# Reading a minibinder interface on ubiquinone biosynthesis O-methyltransferase

The surface our binder covers is mostly loops, bordered by helices and strands, with prolines and other nonpolar residues lying among charged ones. It belongs to a bacterial ubiquinone biosynthesis O-methyltransferase, and the binder is a helical miniprotein of 67 residues.

Target sequence: MRDNVVNSRMSSRTAAGDDPGDRFERLYTEAERGAAVVPWDRDTPHSLLAEWTDRTRPDAAGRRALVVGCGFGRDAEHLARLGFATVAFDISPTAVRTARRRHAGSPVRYETADLLDPPGAWLDGFDLVLESMNVQALPAGTRARAIPAVGRLVAPGGTLLVIAAGRRDDEEVEGPPWPLTRAELDAFAAGPLTPARTEEIVAPDGGLRWRAEFRRPA

Starting binder: MEVIEVLEEFAKELSEKQGVPYKRAYHFLRNNFFKPLGIDDAEELKEVLEKAREKSPNLYFILYGKR

The predicted pose of the binder on its target:
């Protein structure tokens, strides 16, 4: 008999069957039952996304955005309000269903999809790709495949925006999540992308946050 | 009240109630509630953690959350 809760919050335990997508699906299912709180179930975007868009005022007219691992859609709705034609996906079908229900009438296209096997139509397809807080949930082997997979979604002339928790190389962490080292952040520049701006930001808990922009040449 | 003080307060309570080391409780809350929340406001964090506490122990056993 499987308990409905695994003590992962109090344990460094990782099991062979602990796929991140399954853990998120379980969280979202429990939240539907009223038995869990999803901390990022908020109407406002991630604060670093909000600040970035307020400061840079990205030109959204005629442009497409993709949100990787969209959860319940707070960041995707923000980009759509700015005028981007926005696609948002999550591997959790419960997350996608919830996002569609909560944002009925929204122009955002919510899809269930796997970053490691995306629809071919998405490749090289988006003027802005947002990777916010998703890669940090992946173990090292999967992470090494996910990082370049995100980059392949960026259209020529497009931008990848990465928002992530950061850690120094000598900082040991019990994951998940595993905050990104600077080297892992820089790995997004593999292939056609080049770094445009990299910011190390101190969060209110004293921890590191990365916000990095990468550009794909036209 | 500051984000760190909120985390410390709730971690102490969690450690005492669940019998887990304080450092583990602190890192659990920081990594699974504060960091994915993407907010800078301590009162907002406190509201989220208070909601999570109301659903204890189920919420304190929830696996890693996305964002």
């Amino acid at each position: 008999m499987r308990d409905n809760v695994v003590n992962s919050r109090m344990s460094s335990r990782t099991a062979a069957g602990d796929d991140p997508g399954d853990r998120f699906e379980r969280l979202y299912t429990e939240a539907e039952r009223g038995a869990a709180v999803v901390p990022w179930d908020r109407d406002t975007p991630h604060s670093l996304l909000a600040e970035w868009t307020d400061r840079t005022r990205p030109d959204a007219a005629g442009r497409r955005a993709l949100v990787v691992g969209c959860g319940f859609g707070r960041d995707a709705e923000h980009l759509a309000r700015l005028g981007f034609a926005t696609v948002a996906f999550d591997i959790s079908p419960t997350a996608v269903r919830t996002a569609r229900r909560r944002h009925a009438g929204s122009p955002v296209r919510y899809e269930t999809a796997d970053l490691l096997d995306p629809p071919g139509a998405w490749l090289d397809g988006f003027d802005l790709v947002l990777e916010s807080m998703n890669v940090q949930a992946l173990p090292a082997g999967t992470r090494a495949r996910a990082i370049p997979a995100v980059g392949r979604l960026v259209a020529p002339g497009g931008t990848l925006l990465v928002i992530a928790a950061g850690r120094r190389d000598d900082e040991e962490v019990e994951g998940p999540p595993w905050p990104l080292t600077r080297a892992e952040l820089d790995a997004f520049a593999a292939g056609p992308l080049t770094p445009a701006r990299t910011e190390e930001i101190v969060a209110p808990d004293g921890g590191l946050r990365w916000r990095a922009e990468f550009r794909r040449p036209a | 009240m500051e984000v760190i003080e909120v985390l410390e307060e709730f971690a102490k309570e969690l450690s005492e109630k669940q019998g887990v080391p304080y450092k583990r409780a602190y890192h659990f809350l920081r990594n699974n509630f504060f960091k994915p929340l993407g907010i800078d406001d301590a009162e907002e964090l406190k509201e989220v953690l208070e909601k999570a506490r109301e659903k204890s122990p189920n919420l304190y056993f929830i696996l890693y959350g996305k964002r």

Every structure and outcome here is a computed prediction, with no laboratory measurement behind it. Each mutant is built on the baseline, the best design so far, and judged against it. Mutations are always in the binder, and target residues are marked as such.

## F34A

Problem: Is F34A, in helix 2, likely to harm binding?

Solution: Yes, it is predicted to be harmful. F34 rests against target A203, P204 and D205. With alanine, the binder cannot be placed reliably, so there are no new contacts to read. A methyl group is probably too small to cover this patch. The starting design remains the baseline.

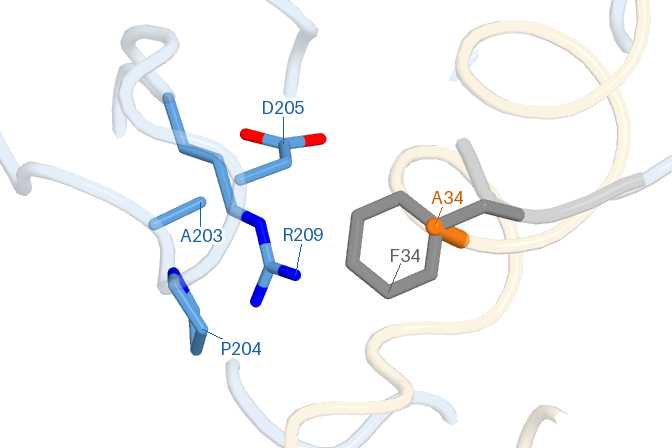
F34A, with the old side chain gray, the new one orange, and target A203, P204, D205 and R209 blue. Each close-up shows one of several predicted models, with close polar atoms joined by dashes; some don't hold up in repeat predictions, and the text doesn't count them.

## R24N/D40L

Problem: A quick check on R24N/D40L, in helix 2 and the following loop: gain, loss, or wash?

Solution: A large predicted loss. Binder R24 has no consistent partner, whereas D40 touches target P204 and forms a salt bridge with target R209. The mutant's placement is uncertain. Leucine cannot form that bridge, which makes D40L the likelier cause, though the mutations are not tested apart. We keep neither.

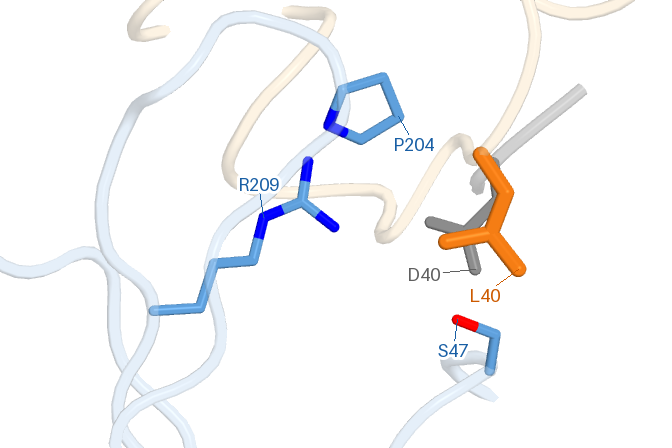
D40L beside target S47, P204 and R209.

## K35Q

Problem: Is the binder improved by K35Q, late in helix 2?

Solution: It appears so in the prediction. K35 only grazes target M133 and D205. Glutamine lies against target A165 and R209, and hydrogen-bonds to that arginine and the backbone of target L208, while its own backbone bonds to target H46. A neutral amide plausibly suits an arginine neighbour better than a positive charge does. The binder also shifts, with R30 trading its salt bridge from target D205 to E171, so the benefit may not be wholly local. K35Q enters the baseline.

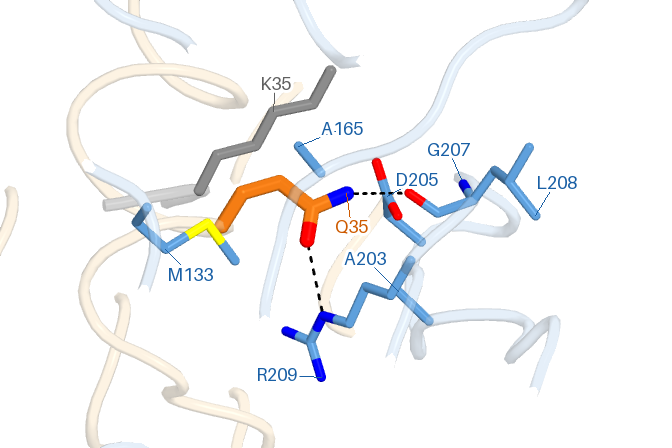
K35Q among target M133, A165, L208 and R209.

## Q35R/E44K

Problem: Is binding preserved, improved, or reduced by Q35R/E44K, in helices 2 and 3?

Solution: Predicted binding is greatly reduced. Arginine still reaches target A165 but loses glutamine's hydrogen bonds to target L208 and R209. E44K gives up a salt bridge with target R42. Both put positive charge where the binder has been engaging an arginine, so either could be responsible. The baseline stands.

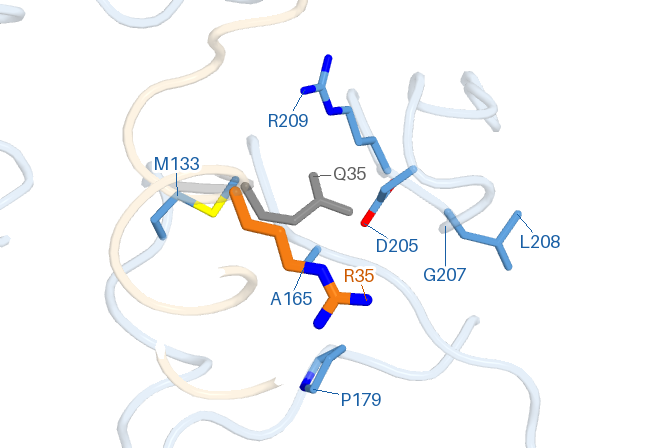
Q35R near target A165, L208 and R209.

## G38L

Problem: Does G38L, in the loop after helix 2, make the binder hold more tightly or more loosely?

Solution: More loosely, as modelled. The glycine backbone hydrogen-bonds to target S47. Leucine exchanges that bond for contact with target H46, L48 and R209, and binder Q35 loses its backbone bond to target H46. The added bulk probably disturbs a close backbone fit, and we retain glycine.

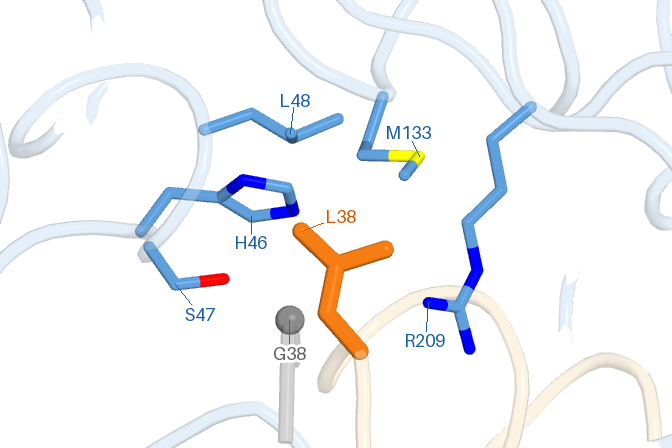
G38L with target H46, S47, L48 and R209.

## F33Y/F34Y

Problem: What consequence does F33Y/F34Y, adding hydroxyls to neighbouring rings in helix 2, have for binding?

Solution: Binding is expected to weaken. Position 33 stays against target P39. Y34 gains a hydrogen bond to the backbone of target D205 but leaves target P204. The hydroxyls may cost more to remove from water than they repay, although we cannot single out either. Both are dropped.

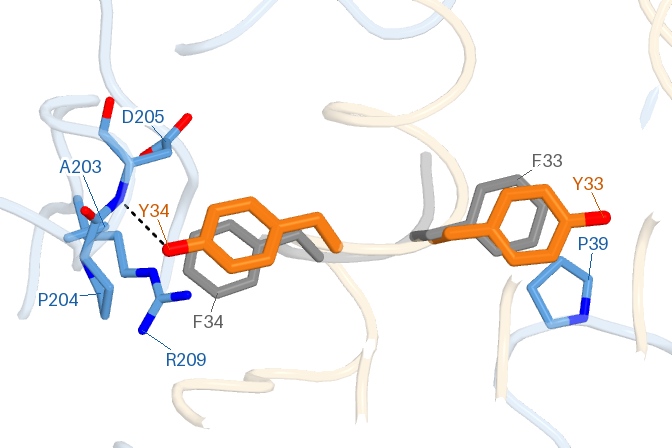
F33Y/F34Y alongside target P39, A203, P204 and D205.

## N31M

Problem: Is N31M, within helix 2, likely to harm binding?

Solution: No, it is predicted to be beneficial. Asparagine touches target P177 and P179; methionine keeps both and extends to target Q136 and A165. A longer, flexible, nonpolar side chain seems to fill this proline-lined site better. Nearby, binder R24 loses a salt bridge with target E174 but bonds to the backbone of target P176. The baseline now carries N31M/K35Q.

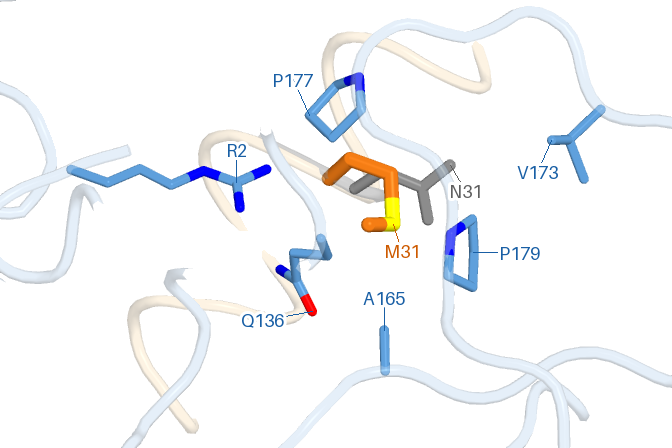
N31M among target Q136, A165, P177 and P179.

## N32Y/L37Y

Problem: Consider N32Y/L37Y, both in helix 2: gain, loss, or wash?

Solution: A computed loss. N32 merely brushes target F24, W40 and P177, while Y32 settles against them. Y37 keeps leucine's contacts with target W40 and R42 and adds hydrogen bonds to the backbone of target P39 and W40. These gains do not explain the result, though binder Q35 losing its bond to target L208 may contribute. Neither tyrosine is kept.

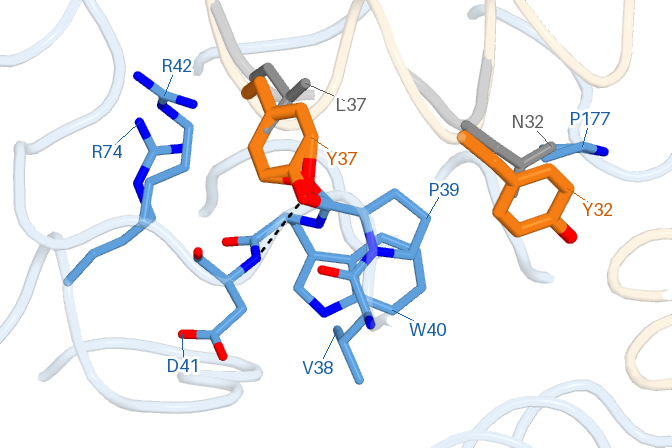
N32Y/L37Y near target P39, W40, R42 and P177.

## Q35E

Problem: Is the binder improved by Q35E, which turns this helix 2 amide into an acid?

Solution: It appears not; predicted binding stays about the same. Glutamate forms a salt bridge with target R209, but it lacks glutamine's bond to target L208 and sits near the negative charge of target D205. These effects may roughly cancel. The baseline keeps Q35.

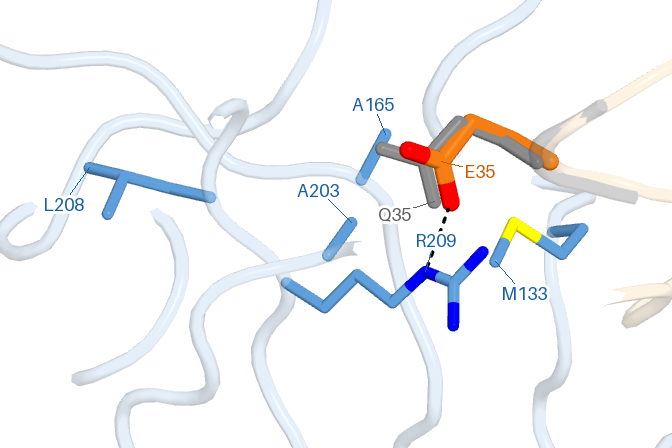
Q35E beside target M133, A165, L208 and R209.

## F34H

Problem: Is binding preserved, improved, or reduced following F34H in helix 2?

Solution: Roughly preserved, by prediction. Histidine stays against target P204 and D205 while giving up phenylalanine's contacts with target A203 and R209. Recalling alanine, we can infer that this position needs some bulk, though not necessarily a phenyl ring. The baseline is unchanged.

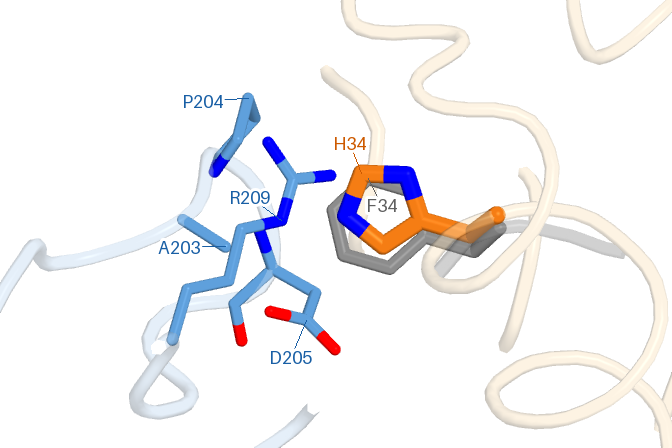
F34H with target A203, P204, D205 and R209.

## N32F

Problem: Does N32F, in helix 2, bind more tightly or more loosely than the baseline?

Solution: Neither; it is expected to bind about as well. The ring turns glancing contacts with target F24, W40 and P177 into fuller packing. Binder R24, however, loses its bonds to the backbone of target E174 and P176, perhaps offsetting that. A ring is apparently tolerated here, which casts suspicion on L37Y or the extra hydroxyl of Y32 in the earlier pair. N32 stays.

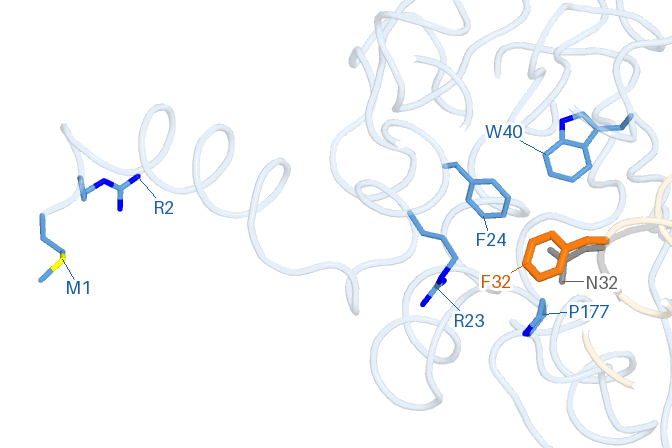
N32F near target F24, W40 and P177.

## I4Y

Problem: What consequence does I4Y, in helix 1, have for binding?

Solution: Essentially none is predicted. Isoleucine scarcely reaches target D205, and tyrosine leans on it more fully, with nothing changing elsewhere. Laying a ring against an aspartate probably offers little. We keep I4.

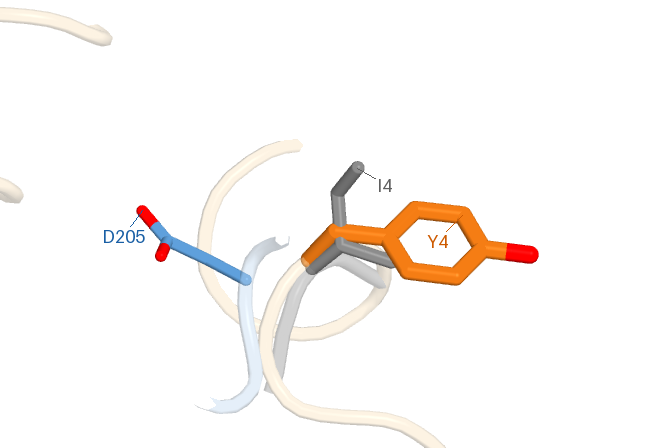
I4Y next to target D205.

## Y64L

Problem: Is Y64L, in helix 4, likely to harm binding?

Solution: Yes, the prediction is for weaker binding. Tyrosine spans target R23 and P176, whereas leucine reaches only the proline. Binder R24 also exchanges its bonds to the backbone of target E174 and P176 for a salt bridge with that glutamate. The large ring may help hold this target loop against the binder, and Y64 remains.

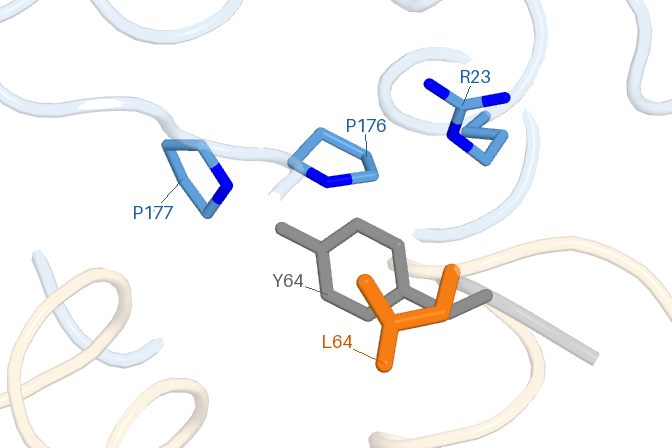
Y64L with target R23, P176 and P177.

## Q35P

Problem: Now Q35P in helix 2: gain, loss, or wash?

Solution: A predicted loss. Proline retains contact with target M133 and A165 and the backbone bond to target H46, but cannot make glutamine's hydrogen bonds to target L208 and R209. This suggests that the polar tip matters, although proline may also strain the helix. The baseline holds.

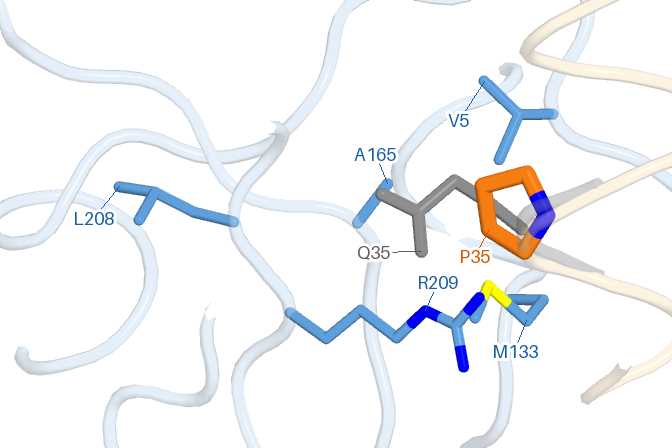
Q35P among target M133, A165, L208 and R209.

## F34L/Q35E

Problem: Is the binder improved by F34L/Q35E, at adjacent positions in helix 2?

Solution: It appears so; computed binding strengthens. Of phenylalanine's partners, leucine keeps only target D205. Glutamate again replaces glutamine's side-chain hydrogen bonds with a salt bridge to target R209, close to target D205. Elsewhere, hydrogen bonds form from binder Y26 to target D205, from binder R30 to the backbone of target G166, and from the binder's I39 backbone to target R209.

Since Q35E alone is neutral, F34L makes the difference in this setting, perhaps by letting its neighbours settle closer. Whether it would help without E35 is untested. Both enter the baseline.

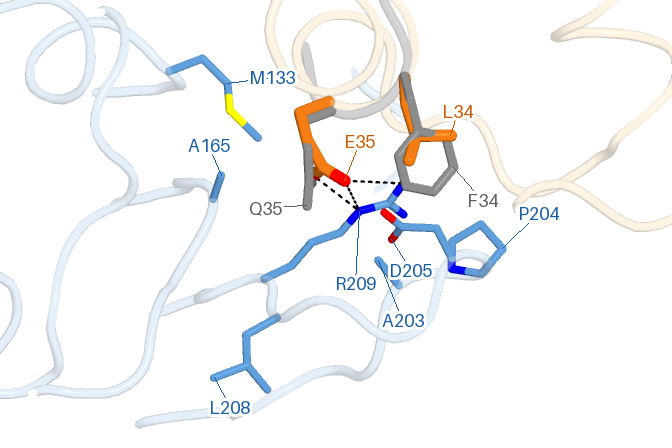
F34L/Q35E beside target M133, A165, D205 and R209.

## What this target wants from a binder

The best design carries N31M/F34L/K35E relative to the start and is predicted to bind far better, with a confidently modelled interface.

Final binder: MEVIEVLEEFAKELSEKQGVPYKRAYHFLRMNFLEPLGIDDAEELKEVLEKAREKSPNLYFILYGKR

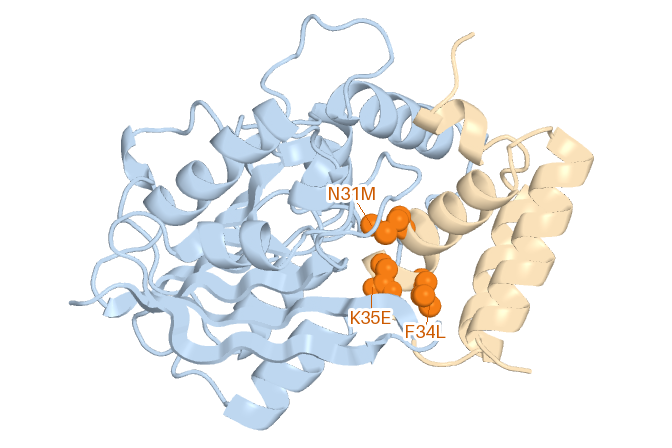
The final complex, with the target pale blue, the binder pale orange, and side chains that differ from the start as orange spheres.

The predictions favor an interface centred on binder helix 2. Position 31 does well with a long nonpolar side chain against target A165, P177 and P179. Position 35 prefers an amide or acid that engages target R209. Position 34 seems to need more bulk than alanine, with leucine beside E35 the best combination seen.

Around this core, they favor glycine at binder position 38 and tyrosine at 64. Evidence from paired mutations also supports keeping binder D40 and E44 opposite target R209 and R42. They disfavor positive charge facing those arginines, proline at 35, and the tyrosine pairs at 33/34 and 32/37. Rings at 4 or 32 add contact without a predicted benefit, so covering more surface is not enough by itself.